Mutating a nanobody against a UbiD family decarboxylase

The target was a UbiD family decarboxylase from Bacillota, possibly a single domain of it.

Target sequence: MAGIGDYISKTDIQLIKNKISTLQELPLETFHKNIKAISYLTYLLEKVGIKPIIVGGHAVEIYTLGQYTTVDVDIVLSGRELAREIFEELSFAKGQGFRHWYHEELGLPIEIPDDILAGSMDRIIQVTIEEGFHVYVIGIEDLILDRARAAVYWNSSGDREWSLLLMNAQYEEIDFEYLENEAKKEPDDSVFKLIIDLRNETEKYLNG

Starting nanobody, numbered sequentially rather than by an antibody scheme: EVQLVESGGGLVQAGGSLRLSCVASGITDRSFEMAWYRQPPGNERDWVATIILGATKYADSVKGRFTVSRDNAKNTLYLQMNSLEPEDTATYYCWDSSYRIWGQGTLVTVSS

All structures and binding outcomes here were computed from models, and none was measured.

1. R30P and Y99Q on the binder sent predicted binding far down from the starting design. In CDR1, R30 had packed against target V127 and shared a backbone hydrogen bond with target T128, while Y99 in CDR3 had rested on target T128 and E131. The mutant could not be placed reliably. Proline restricts the backbone and glutamine lacks tyrosine's flat ring, so either could have disturbed the grip on this strand. Neither was kept.

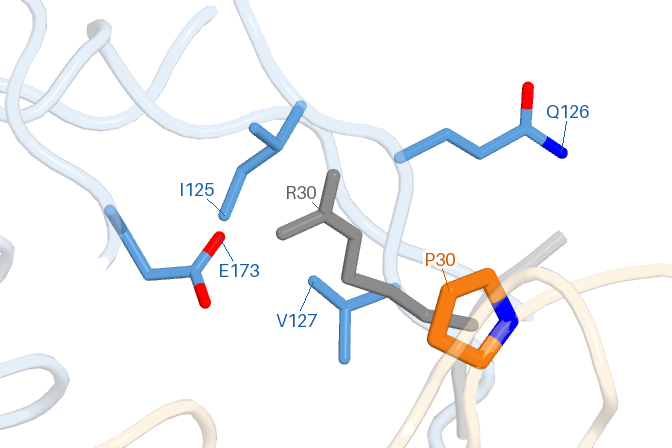
R30P near target I125, Q126 and V127, with the old side chain in gray, the new one in orange and target residues in blue. Only one of the repeated predictions is pictured each time, with dashes for its possible hydrogen bonds; the discussion ignores those that don't recur across predictions.

2. Relative to the starting design, F32L made the nanobody a better predicted binder. This CDR1 phenylalanine had packed against target F31, I35, V127 and I129, a hydrophobic patch where helix meets strand. Leucine gave up F31 but kept the others, along with the backbone hydrogen bond to target T128. A lost contact does not explain a gain, though the smaller side chain may have fitted more comfortably. This mutant became the current lead.

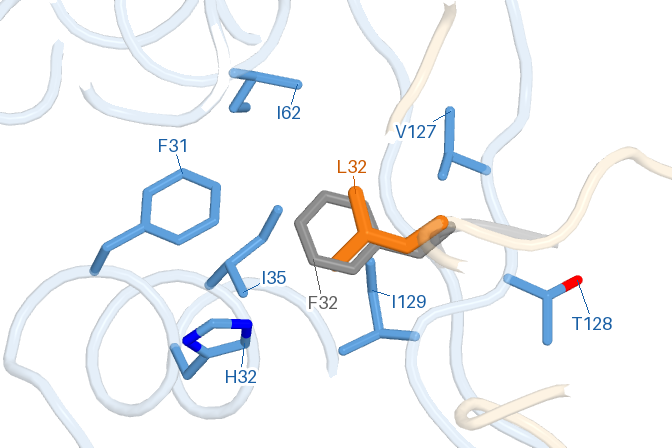
F32L among target F31, I35, V127 and I129.

3. R30V with Y99T appeared, in the prediction, to impair binding severely. In the current lead, binder R30 lay across target I125 and V127, and binder Y99 covered target T128 and E131. No dependable binding mode emerged for the mutant. Valine and threonine are short and branched, so they may have lacked the reach of the originals, but the blame could not be divided between them.

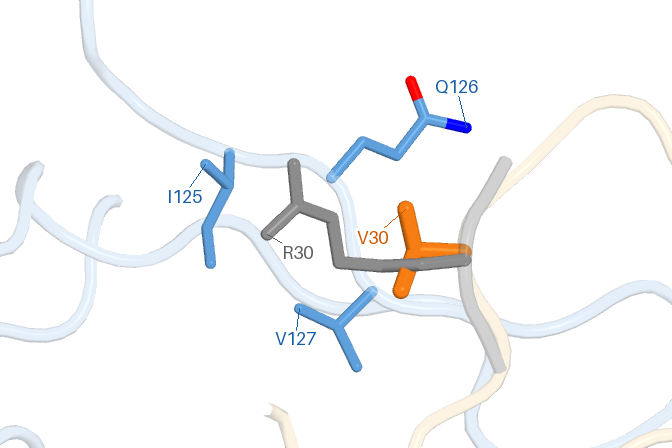
R30V beside target I125, Q126 and V127.

4. Under the A55R mutation, the modelled interaction was strongly disfavoured. The CDR2 alanine had sat against target T64 and L65. Arginine kept both and added packing and a hydrogen bond with target Q67. Elsewhere, however, binder L32 lost target I35, binder E33 lost its hydrogen bond to target H32, and binder L53 lost target V127. Accommodating the long side chain probably shifted the nanobody, trading central contacts for a peripheral one.

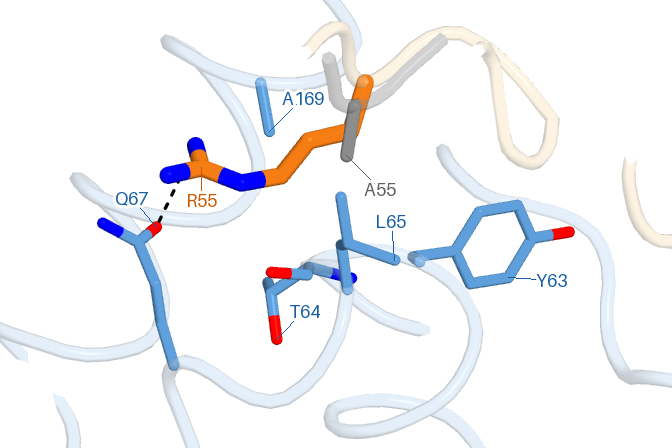
A55R with target T64, L65 and Q67.

5. Applied to the current lead, S98A with Y99T was predicted to be highly detrimental. S98 in CDR3 had packed on target T128 and I129 and hydrogen-bonded to the T128 backbone, while its own backbone bonded to that of target E131. The mutations removed the serine hydroxyl and the neighbouring tyrosine ring together, and the position of the nanobody became uncertain. This mutant alone could not show which loss mattered.

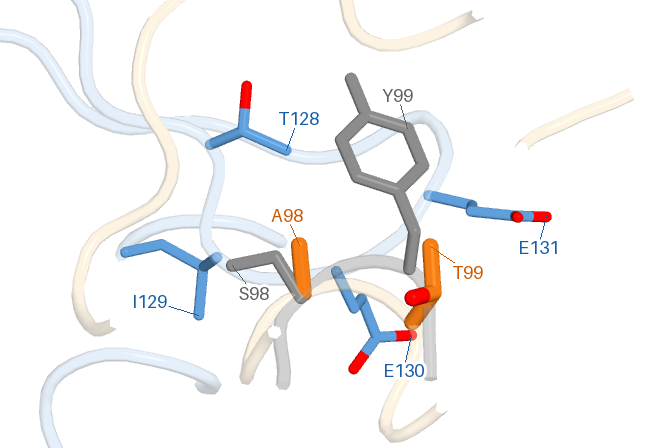
S98A and Y99T along target T128, I129, E130 and E131.

6. S98A by itself left predicted binding about flat against the current lead. Alanine lost the hydrogen bond to the target T128 backbone, but preserved the packing on T128 and I129 and the backbone bond with E131. The hydroxyl therefore seemed dispensable, which pointed to Y99T as the main problem in the previous mutant. With nothing gained, serine stayed.

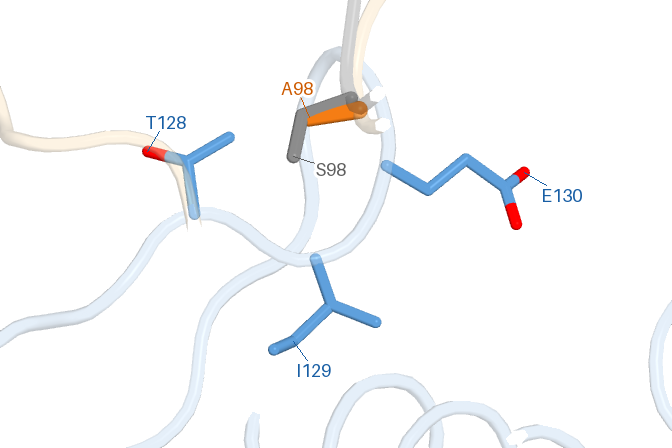
S98A next to target T128, I129 and E130.

7. Compared with the current lead, G54R plus S98R gave a far poorer predicted binder. G54 in CDR2 had only grazed target A169 and Q170, whereas binder S98 lay close against the strand at target T128 and I129. The model found no convincing arrangement for the mutant. Arginine may have been too bulky at either site, and replacing glycine also reduces a loop's freedom to turn.

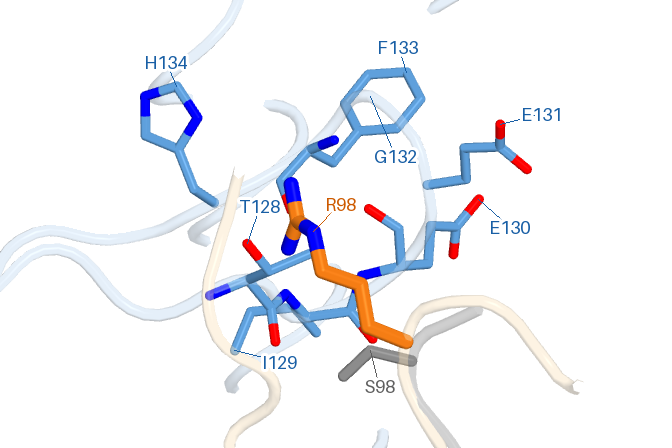
S98R in the mutant overlaid on the earlier design's pose, near target T128, I129, E130 and E131.

8. S31K appeared to weaken computed binding greatly. The CDR1 serine had only brushed target V127 and T128, and lysine did no more. The one visible loss was the packing of binder D29 on target Q126, which hardly accounted for so large a drop. A long, charged side chain may have unsettled the loop between binder R30 and L32, both of which bonded to the target backbone.

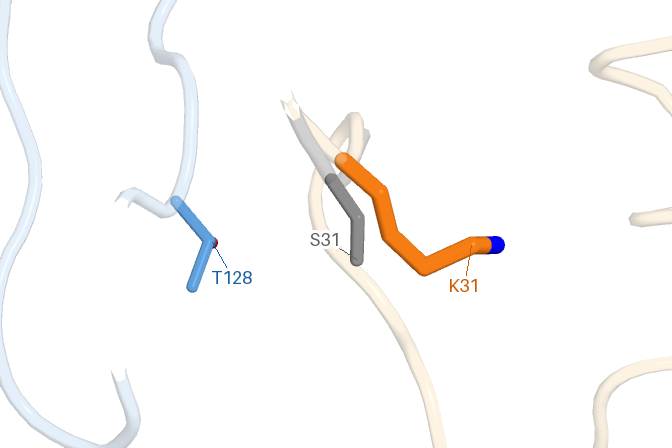
S31K beside target T128.

9. With S31T and Y99R, the predicted interaction was heavily disfavoured. Threonine made as little contact with the target as serine had. Arginine packed on and hydrogen-bonded to target T128, but lost the tyrosine's contact with target E131. Binder N72 gained a hydrogen bond to target E173, while binder L53 lost its packing on target V127 and its backbone bond to target Q170. The new polar contacts apparently did not make up for a loosened CDR2.

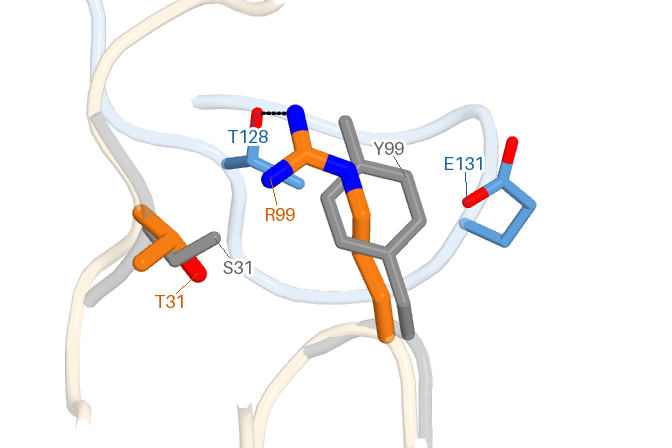
Y99R and S31T with target T128 and E131.

10. I52F with Y99R was predicted to be detrimental to binding. I52 in CDR2 had touched only target L65, and phenylalanine also reached target F31 and I62. This time R99 formed a salt bridge with target E131 besides its contacts with T128. Binder D29 gained a hydrogen bond to target T128, but binder L53 lost target I125. The drop was smaller than in the previous mutant, yet the richer contacts did not explain why there was a drop at all. The current lead still carried only F32L.

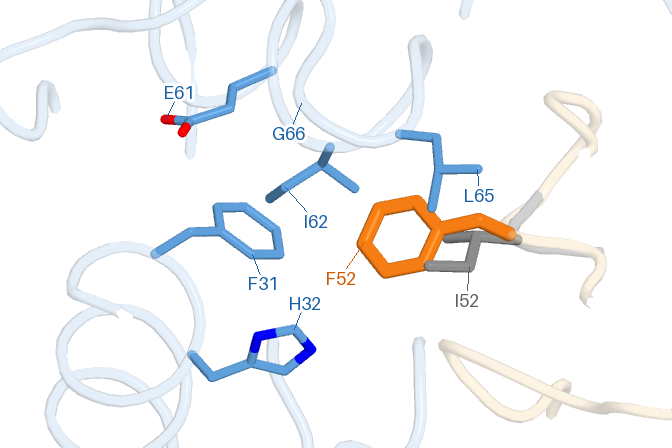
I52F facing target F31, I62 and L65.

11. L53E on the binder brought predicted binding far below the current lead. This CDR2 leucine had nestled among target I62, Y63, I125 and V127, with its backbone hydrogen-bonded to target Q170. With glutamate, the complex could not be modelled with confidence. Burying a carboxylate among hydrophobic side chains costs it its water without offering a compensating charge, which was the likely penalty here.

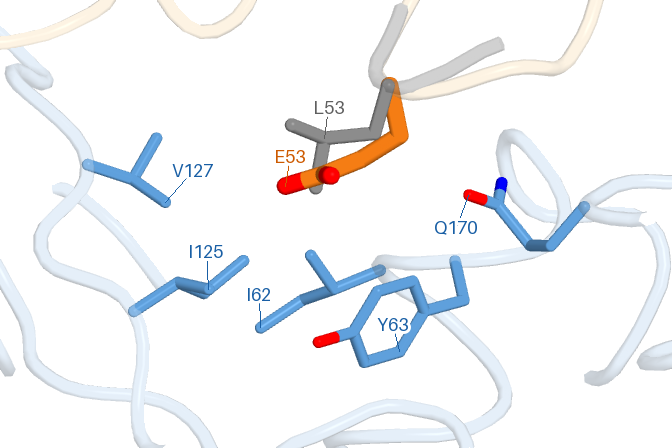
L53E in the mutant overlaid on the earlier design's pose, among target I62, Y63, I125, V127 and Q170.

12. Relative to the current lead, D29H with S31T produced a better predicted binder. In CDR1, histidine kept the aspartate's packing on target Q126 but not its hydrogen bond. Threonine, with one more methyl group than serine, now packed on target T128. Closer packing or the removal of a negative charge might have helped, although neither mutation was tested alone. Both joined F32L in the current lead.

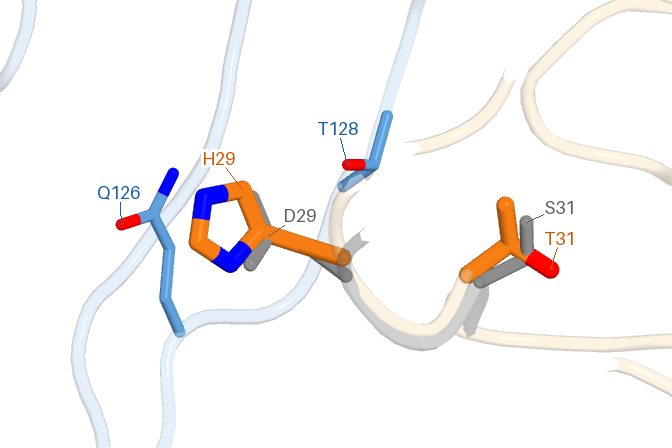
D29H and S31T against target Q126 and T128.

13. Y99R alone appeared to impair modelled binding badly. Without the tyrosine lying over target T128 and E131, the nanobody had no well-defined placement. Arginine might look like a natural partner for E131, but an exposed salt bridge often contributes little, and a flexible chain is a poor substitute for a broad ring. Here the loss could be assigned to position 99 itself.

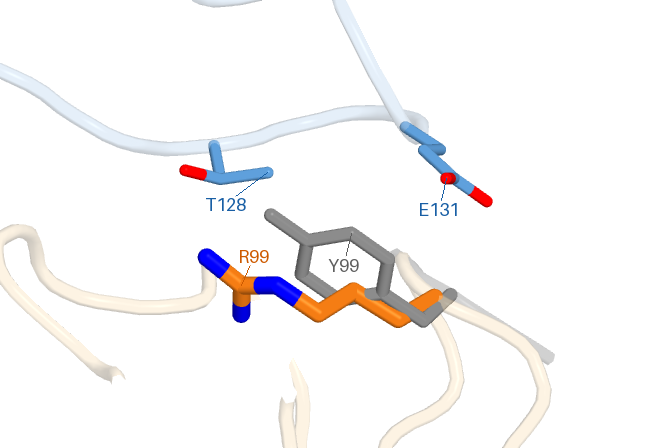
Y99R near target T128 and E131.

14. Under H29D and I52Y together, binding was predicted to be strongly disfavoured. The restored aspartate hydrogen-bonded to target Q126 in place of the histidine's packing. Tyrosine packed on target F31, I62 and L65 and hydrogen-bonded to the I62 backbone. Meanwhile CDR1 loosened: binder R30 lost target V127, T31 lost target T128, and L32 lost target I35. The rigid ring may have levered that loop away, though the reversion at 29 could also have contributed.

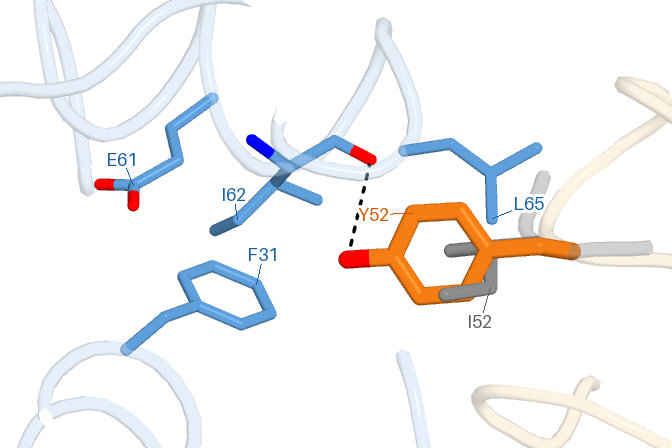
I52Y with target F31, E61, I62 and L65.

15. Applied to the current lead, E33L was predicted to be very damaging. The CDR1 glutamate had hydrogen-bonded to target H32, on the helix that also carries F31 and I35. Leucine cannot make that bond, and the model no longer settled on a trustworthy complex. This polar contact probably helped to orient the nanobody beside the hydrophobic patch.

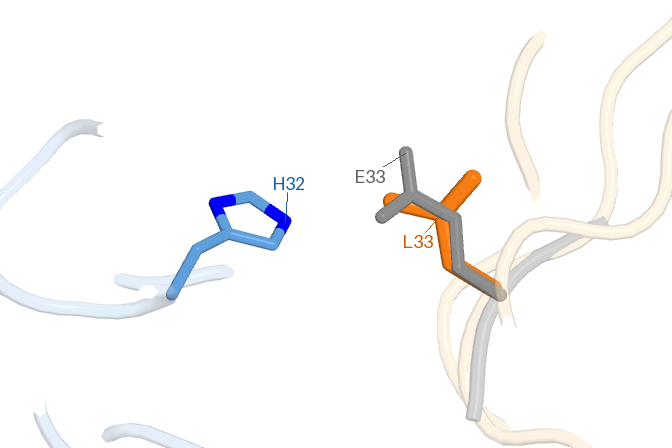
E33L in the mutant overlaid on the earlier design's pose, beside target H32.

16. I52M and R100E on the binder moved predicted binding up from the current lead. Methionine extended the isoleucine's contact with target L65 to F31 and I62, as the aromatics had, but with a flexible chain that may have fitted more easily. R100 in CDR3 had made no consistent contact, while glutamate came just within reach of target K36, a plausible charge match. Binder T31 lost its packing on target T128, and binder S98 lost a hydrogen bond to the target I129 backbone. Neither mutation could be credited separately, and both were carried forward.

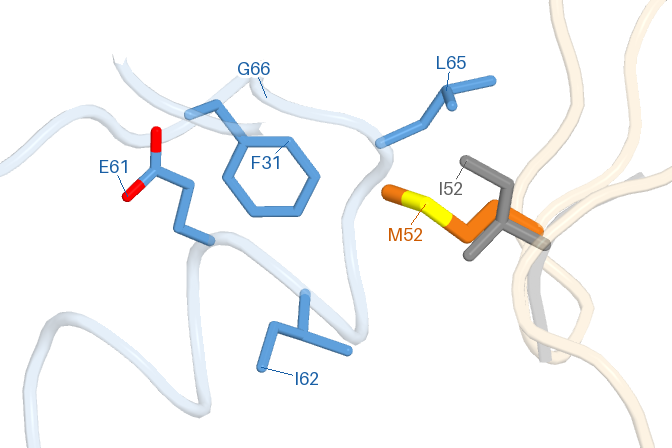
I52M against target F31, I62 and L65.

17. Against the current lead, R30T with G54S gave a roughly equivalent predicted binder. Threonine kept the backbone hydrogen bond with target T128 but lost the arginine's packing on target I125 and V127. Serine packed on target Q170, while neighbouring binder L53 lost target I62, V127 and its backbone bond to Q170. The contacts did not explain why these losses cost so little, but arginine at 30 was evidently not indispensable. Neither mutation was adopted.

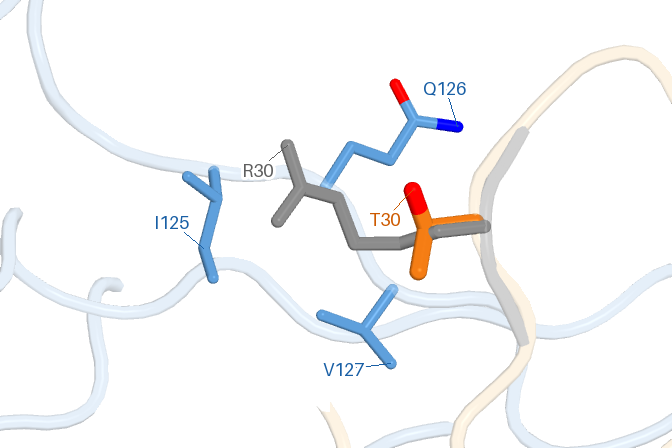
R30T beside target I125, Q126 and V127.

The best design overall was mutant 16, carrying D29H, S31T, F32L, I52M and R100E. It was predicted to bind far better than the starting nanobody, with a confidently modelled interface.

Final sequence: EVQLVESGGGLVQAGGSLRLSCVASGITHRTLEMAWYRQPPGNERDWVATIMLGATKYADSVKGRFTVSRDNAKNTLYLQMNSLEPEDTATYYCWDSSYEIWGQGTLVTVSS

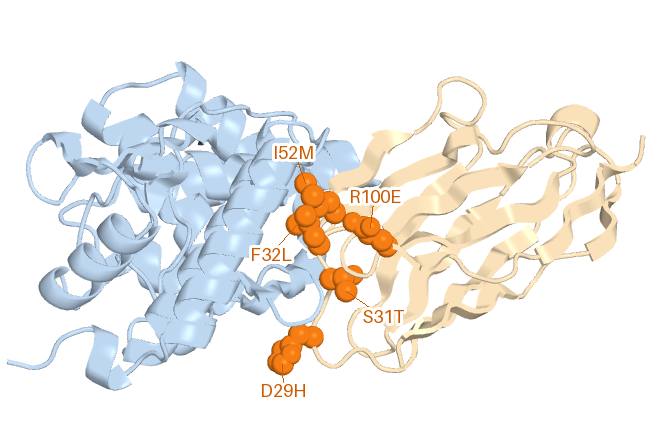
The whole final complex, with the target in pale blue, the binder in pale orange and the side chains that differ from the start as orange spheres.

The predictions favoured a binder that paired its backbone with target T128, through positions 30 and 32, and covered the adjoining hydrophobic surface with aliphatic side chains. That meant leucine at 32 for target I35, V127 and I129, and leucine at 53 for target I62, Y63, I125 and V127. Methionine at 52 spanned target F31, I62 and L65, with binder T50, A55 and K57 also resting on L65.

Around that core, the models favoured glutamate at 33 for target H32, tyrosine at 99 over target T128 and E131, and a small residue, serine or alanine, at 98. Histidine at 29, threonine at 31 and glutamate at 100 belonged to improved designs, but each arrived with another mutation.

The changes to avoid, by these predictions, were a charge at 53, long basic side chains at 31 or 55, and loss of E33 or Y99. Aromatics at 52 and arginine at 54 or 98 were also suspect, though seen only in double mutants. New hydrogen bonds were a poor guide when they came at the expense of the central packing.